A protein surface that mixes oily and charged side chains poses an awkward chemical problem: a binder has to cover the oily ones without cutting the charged ones off from water or a partner. Here that surface belongs to a DUF1801 domain-containing protein from a Chloroflexota bacterium, and the binder is a 70-residue helical miniprotein. Nothing here is measured, as every structure and every effect on binding comes from computation.

Target: MADFAAVHERLRAILVPYFGSLSVTKDGPNGVAVEYPGLEGKPWGFVAATRLGKSYVSYYLMSVYAMPDLLDSISPELRRRMQGKSCFNFTKVDESLMAELEALTAAGMARRDEMLALARAAEARRR

Starting binder: SITEEEKKEILNDIKLLRKSVESSIAYKILDKAEKIAKKTEDSKIYEKIKEILLDILEIGMKIMKKIIKQ

The two are predicted to dock like this:
């Protein structure tokens, strides 16, 4: 079955609108990753990623890890897809949940100045 | 030393970052340090608290990126 490939392509589509403004550091059939320009490869530069796995397909969103108040408005259904503090797992395309992920991703991007300020504070502190 | 505006920004960052960090012994110690900083009006303690919270979050980010690359 190629159901996970379809799930992965749907999750990837959430990130495509940002490809012009973010650095696409990985884009293949098993995963996509986007990072803030100028912060590629750095921990705080990570924005979002997809990962095609054996048991589920994952969507990682760093904004909800650093700014967890973004999760206050998500449905119980989307919350139940979370593993840990930044990862959402899926085995099928549920368009209601995909629309929620799109809105959540956009909300995180709307707060990118907060994320970048934290990232720069983290980069500036050196021992 | 820092200005009052810089102190307000640091305190806002601490509030946000604390929501990201799970309850842990380090978090309880930082909460006590924050109370001391407020009582003594020592802005350098606030800066140190923010630095520690950022270090904790950065470790989690490094782990997360390692999982994604697998």
């Amino acid at each position: 079955m190629a159901d996970f490939a379809a799930v992965h392509e749907r999750l990837r589509a959430i990130l495509v609108p940002y490809f012009g403004s973010l650095s696409v550091t990985k884009d293949g059939p098993n995963g996509v990753a986007v990072e803030y320009p100028g912060l590629e490869g750095k921990p705080w530069g990570f924005v979002a990623a997809t990962r095609l796995g054996k048991s589920y397909v994952s969507y990682y969103l760093m904004s909800v890890y650093a700014m967890p108040d973004l999760l206050d408005s998500i449905s119980p259904e989307l919350r139940r897809r979370m593993q840990g503090k930044s990862c959402f797992n899926f085995t099928k395309v549920d368009e209601s949940l995909m629309a929620e992920l799109e809105a959540l991703t956009a909300a995180g991007m709307a707060r990118r100045d907060e994320m970048l300020a934290l990232a720069r504070a983290a980069e500036a502190r050196r021992r | 030393s820092i200005t009052e505006e810089e102190k307000k920004e640091i305190l806002n960052d601490i509030k946000l970052l604390r929501k990201s960090v799970e309850s842990s012994i380090a978090y309880k110690i930082l909460d006590k340090a924050e109370k001391i900083a407020k009582k003594t009006e020592d802005s350098k303690i606030y800066e140190k608290i923010k630095e520690i919270l950022l270090d904790i979050l950065e470790i989690g980010m490094k782990i997360m990126k390692k999982i994604i690359k697998q």

The starting binder has no dependable predicted pose. Each mutant is built on and compared with the current lead, the best design so far, and mutations always refer to the binder.

What do S20I, G60E and K65F do to the starting design?

Prediction: Affinity is lower. Helix 1 gains an oily side chain, and helix 3 an acid and an aromatic ring, but neither design docks reliably enough for contacts to explain the result.

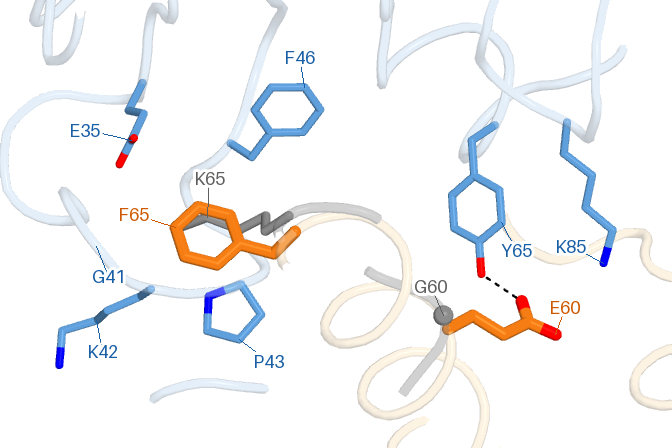
K65F and G60E with target E35, P43, F46 and Y65, showing old side chains in gray, new ones in orange and target residues in blue. Only one of the repeated predictions is pictured each time, with dashes for its possible hydrogen bonds; the text follows the consensus of the predictions, so the two can differ.

How about E51D, D55A and M61S, all in helix 3?

Prediction: Computed binding goes down. Each side chain gets shorter, and the pose remains unsettled.

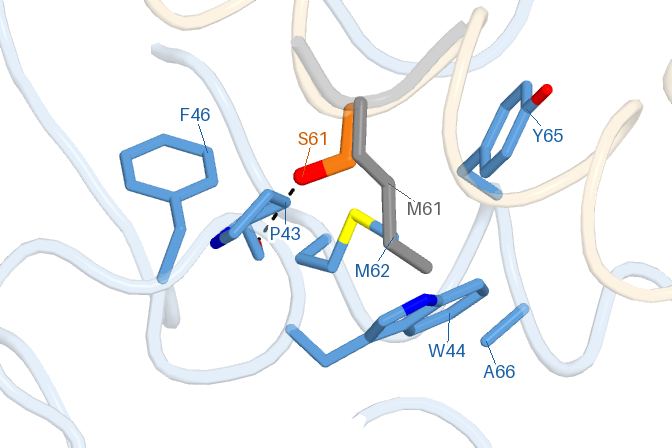
M61S with target P43, W44, M62 and Y65.

What happens with V21T, I67Y and I68M?

Prediction: The set is expected to be harmful. A loop valine turns polar and helix 3 loses two branched side chains, with no trustworthy pose to show what matters.

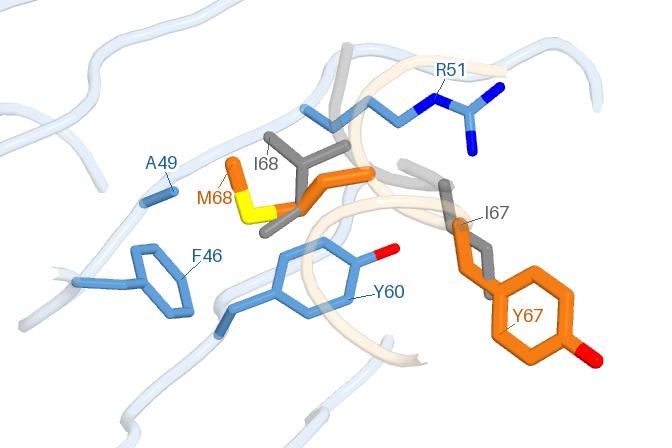
I68M and I67Y with target F46, A49, R51 and Y60.

What is the effect of E51W, E58K and K65E?

Prediction: They are predicted to weaken binding. With a tryptophan added and two charges reversed, helix 3 still finds no definite place on the target.

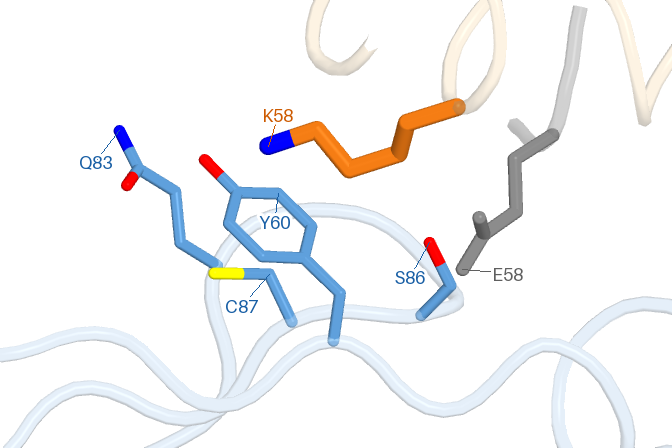
E58K with target Y60, Q83, S86 and C87, the old binder laid onto the new pose.

How do S20R, L54F and L57A fare?

Prediction: Predicted affinity is lower. Helix 1 gains a positive charge and bulk shifts along helix 3, but the docking is too uncertain to interpret.

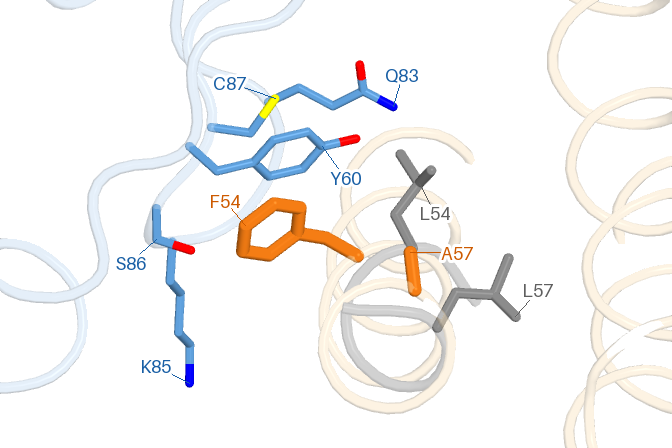
L54F and L57A with target Y60, Q83, K85 and S86, the old binder laid onto the new pose.

What about Y27W, D55F and K65Y?

Prediction: Computed binding goes up, and this mutant becomes the current lead. A defined pose appears. In helix 3, binder Y65 lies against target E35, F46 and the G41–P43 stretch, hydrogen bonding to E35 and the G41 backbone. Binder F55 rests on target R125, while W27 in helix 2 makes no lasting contact.

Tyrosine plausibly suits this spot because it offers both a ring and a hydroxyl. The earlier phenylalanine had only the ring, though it came with different companion mutations.

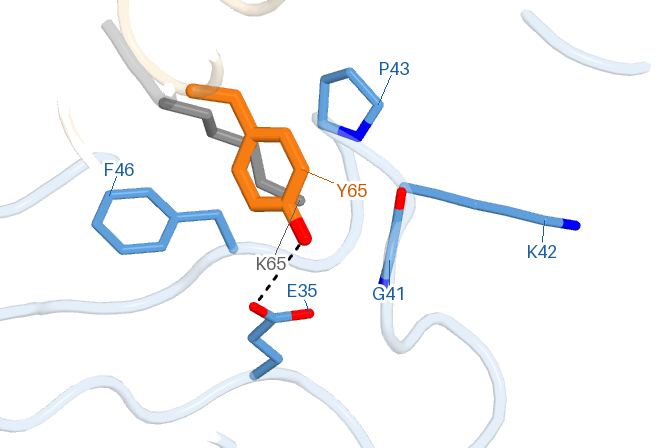
K65Y with target E35, G41, K42, P43 and F46.

With those three in place, what do K19R, F55L and M61F do?

Prediction: Predicted affinity is much higher, and all three are carried forward. Binder M61 touched target W44, M62 and Y65; the larger F61 also reaches P43, A66 and M115, covering more nonpolar surface. In helix 1, R19 keeps the lysine's salt bridge to target D72 and adds a hydrogen bond to the P68 backbone, despite sitting near the positive R79. Binder L55 gives up the contact with target R125. Positions 19 and 61 are the likely contributors, but neither is tested alone.

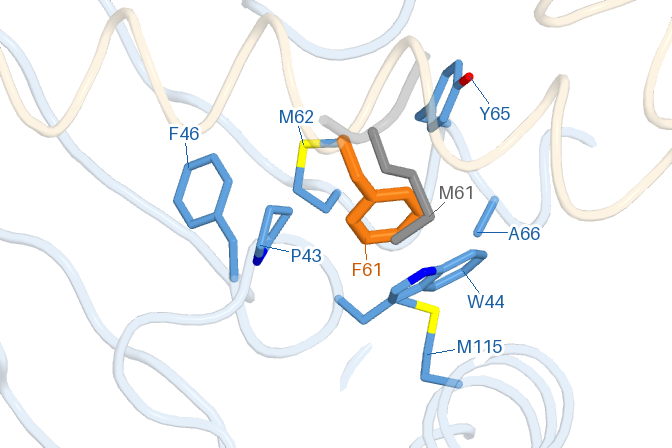
M61F with target P43, W44, M62, Y65, A66 and M115.

How does the binder respond to V21Y, E22R and K62D?

Prediction: Computed binding drops sharply. In the loop after helix 1, R22 pairs with target D72, where E22 had leaned on target K85, and Y21 only grazes the target. Binder R19 loses its bonds to D72 and the P68 backbone, so the new arginine may be displacing the old. Binder D62 stays against target P43 and removes a like-charge pairing with R126, without rescuing the mutant.

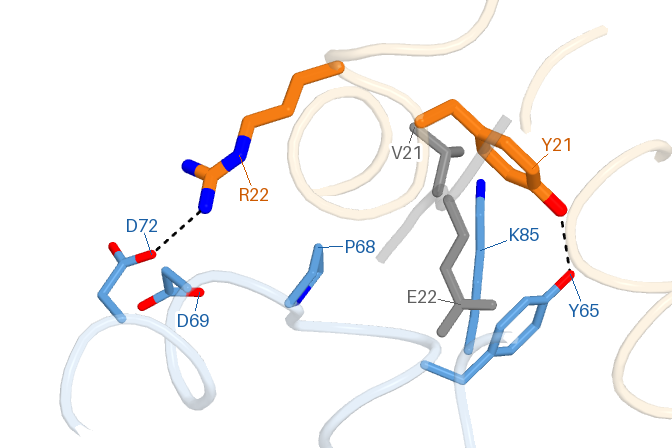
E22R and V21Y with target Y65, P68, D72 and K85, the old binder laid onto the new pose.

What comes of L54I, E58S and Q70G?

Prediction: The combination is predicted to be harmful. Binder S58 still hydrogen bonds to target W44 but lacks the glutamate's salt bridge to R126, a possible cost. Binder I54 touches target A122 as well as A121, and G70 gives up only a faint contact.

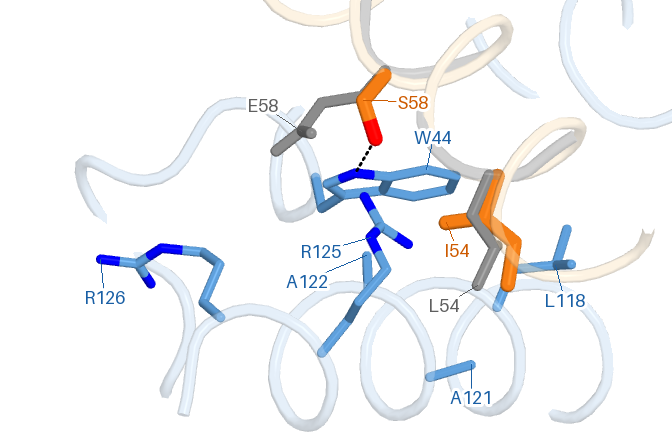
L54I and E58S with target W44, A121, A122 and R126.

And R19K, I59N and Y65L?

Prediction: Modelled affinity is far lower. Binder L65 still meets target G41 and F46, but it cannot make the tyrosine's hydrogen bonds and no longer reaches E35, K42 or P43. Binder K19 loses the bonds to target D72 and the P68 backbone. Position 59 makes no steady contact either way, which points to the other two mutations.

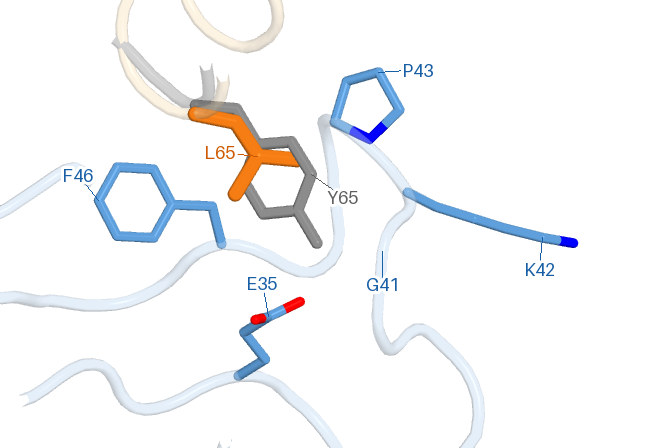
Y65L with target E35, G41, K42, P43 and F46.

Where do L16H, V21T and L54F take the design?

Prediction: They are predicted to weaken binding considerably. Binder F54 spreads from target A121 onto W44, A122 and R125, H16 adds target K85 to its P68 contact, and T21 loses a glancing touch. Meanwhile, binder R19 comes away from target P68 and D72. The added packing apparently fails to make up for that loss.

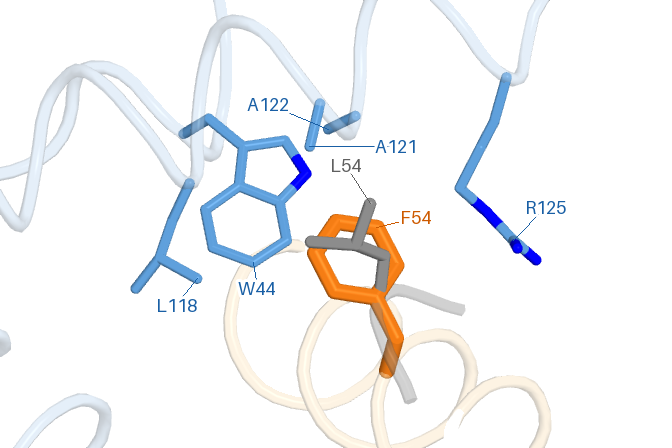
L54F with target W44, A121, A122 and R125.

What follows from E58M, F61L and M64Q?

Prediction: Predicted affinity is higher, making this the current lead. Binder M58 trades the glutamate's polar bonds for nonpolar contact with target W44 and A122. Binder L61 covers less than phenylalanine did but holds on to target W44, M62 and Y65. Binder Q64 leaves target F46 and Y60, stays on M62, touches Y65 and hydrogen bonds to S86, and the backbone of binder I68 now bonds to target R51.

The salt bridge at 58 is therefore dispensable here, perhaps because methionine offers oily surface in return, which serine could not.

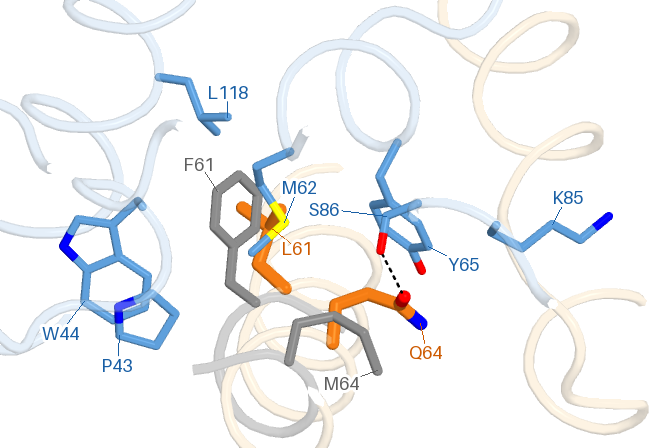
F61L and M64Q with target W44, M62, Y65 and S86.

Starting from that design, what do L61F, Q64P and Y65P do?

Prediction: Computed binding falls steeply, and the pose becomes unreliable. Proline has no backbone NH to sustain a helix, so two in a row probably distort helix 3, besides removing the side chains that bonded to target S86 and G41.

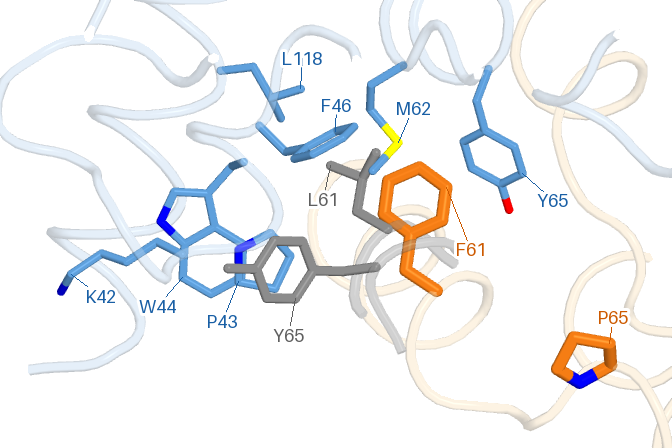
L61F and Y65P with target P43, W44, F46, M62 and Y65, the mutant laid onto the earlier design's pose.

What about L61I, I68M and K69E?

Prediction: This set is expected to be very harmful, and no clear pose survives. Binder K69 formed a salt bridge with target E35, which a glutamate would repel. The other mutations reshape side chains that sat against target W44, M62 and Y65 (position 61) and F46 and Y60 (position 68), so the blame may be shared.

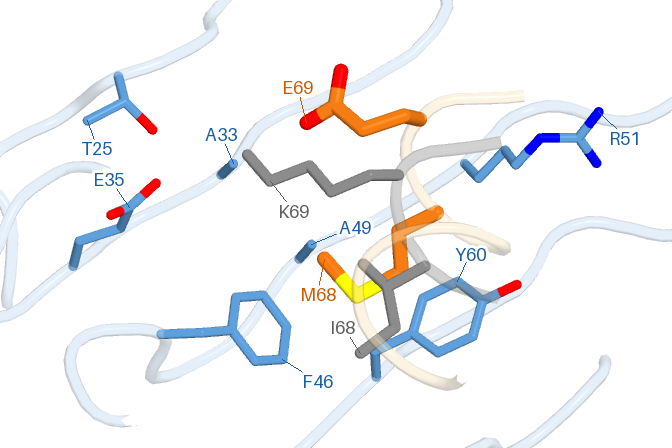
I68M and K69E with target E35, F46, R51 and Y60.

How do L16F, E22I and I67M compare?

Prediction: Predicted affinity is much lower. Binder F16 keeps the leucine's contact with target D69 but loses P68. Binder I22 still meets target K85, now without a complementary charge, and position 67 remains marginal. Binder L57 and M58 also slip off target Y65 and W44, respectively, suggesting a disturbance that reaches helix 3.

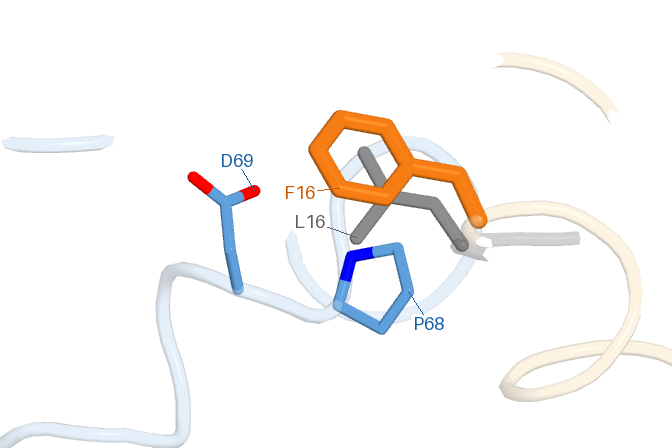
L16F with target P68 and D69.

What happens with L16R, R19L and E22P?

Prediction: Computed binding goes down a long way. Binder R16 gains a salt bridge to target D69 but lies near the positive R111. Binder L19 still touches target P68 yet cannot bond to its backbone or to D72, and P22 loses target K85. The new charge pair seems a poor substitute for those around it that are lost.

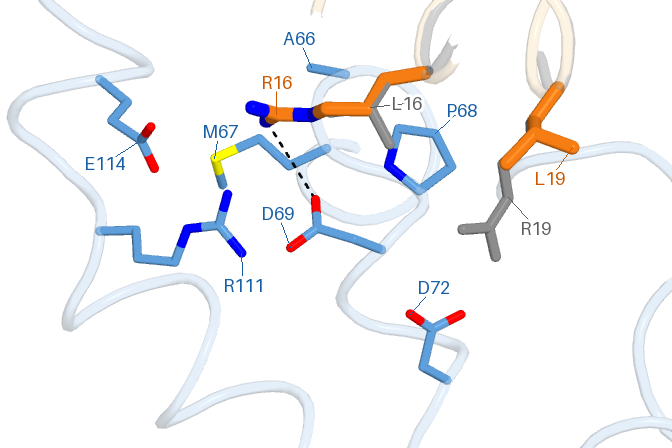
R19L and L16R with target P68, D69, D72 and R111.

What do R19Q, M58G and K69R bring?

Prediction: They are predicted to weaken binding greatly, leaving the pose in doubt. Glutamine has no charge to offer target D72, and glycine removes the side chain covering target W44 and A122 while tending to loosen a helix. Binder R69 at least keeps the charge that paired with target E35.

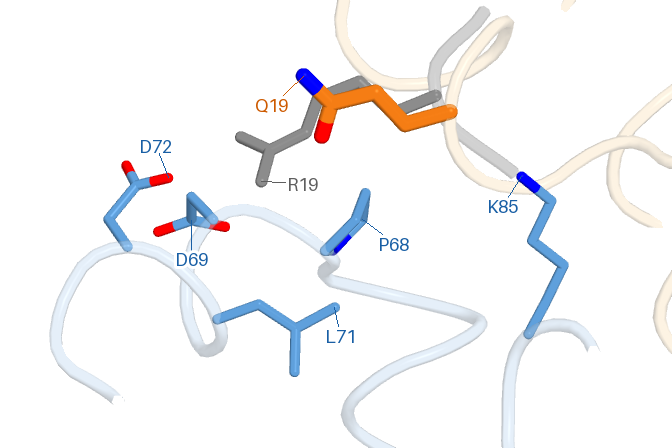
R19Q with target P68, D69, D72 and K85.

How does the design take L54I, M58Q and Y65I?

Prediction: Expected affinity is far lower, again without a dependable pose. Binder I65 lacks the ring and hydroxyl that engaged the target's G41 loop, and Q58 puts a polar group where methionine met target W44. Isoleucine at 54, formerly a leucine against target A121 and R125, may also suit the helix less well.

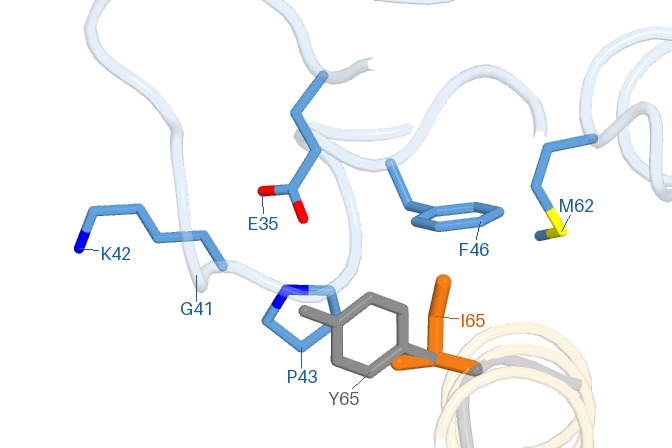
Y65I with target E35, G41, K42, P43 and F46.

What is the result of L55F, L61F and Q64L?

Prediction: Computed binding goes down markedly. Binder F55 rests on target R125 as the leucine did, and F61 adds target P43 and A66. Binder L64 keeps target M62 and Y65 but cannot hydrogen bond to S86, and the backbones of binder I68 and Q70 lose their bonds to target R51. Since F61 featured in an earlier predicted gain, the lost hydrogen bonds are the more likely cause.

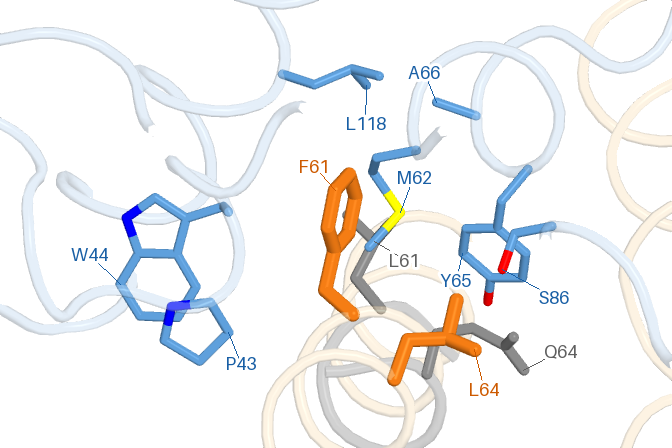
L61F and Q64L with target P43, W44, M62, Y65, A66 and S86.

The best design overall is the one produced by E58M, F61L and M64Q. It differs from the start by K19R, Y27W, D55L, E58M, M61L, M64Q and K65Y, and has a confidently modelled interface and far higher predicted affinity.

Final binder: SITEEEKKEILNDIKLLRRSVESSIAWKILDKAEKIAKKTEDSKIYEKIKEILLLILMIGLKIQYKIIKQ

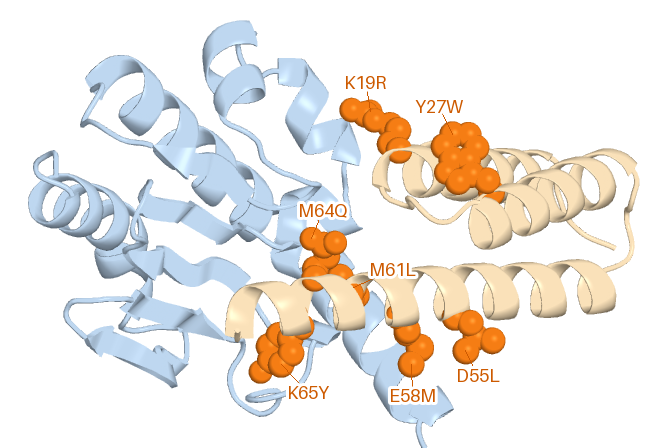
The final complex, with the target pale blue, the binder pale orange and side chains that differ from the start as orange spheres.

Although no mutation is tested alone, the predictions favor an oily face on helix 3 bordered by well-placed polar groups. Leucines at binder 54 and 57, methionine at 58 and leucine at 61 cover the target surface around W44, M62, Y65 and A121, with phenylalanine at 61 also workable in one setting. Further along, the favored residues are tyrosine at 65 for the target's G41 loop, glutamine at 64 for S86, isoleucine at 68 for F46 and Y60, and lysine at 69 for E35. On helix 1, leucine at 16 and arginine at 19 hold the target's P68–D72 stretch.

The predictions argue against proline or glycine along the binding face of helix 3, an acid facing target E35, an aliphatic residue at binder 65, and changes that pull binder R19 away from target D72. Extra bulk or a new salt bridge is not favored when it costs the hydrogen bonds already in place.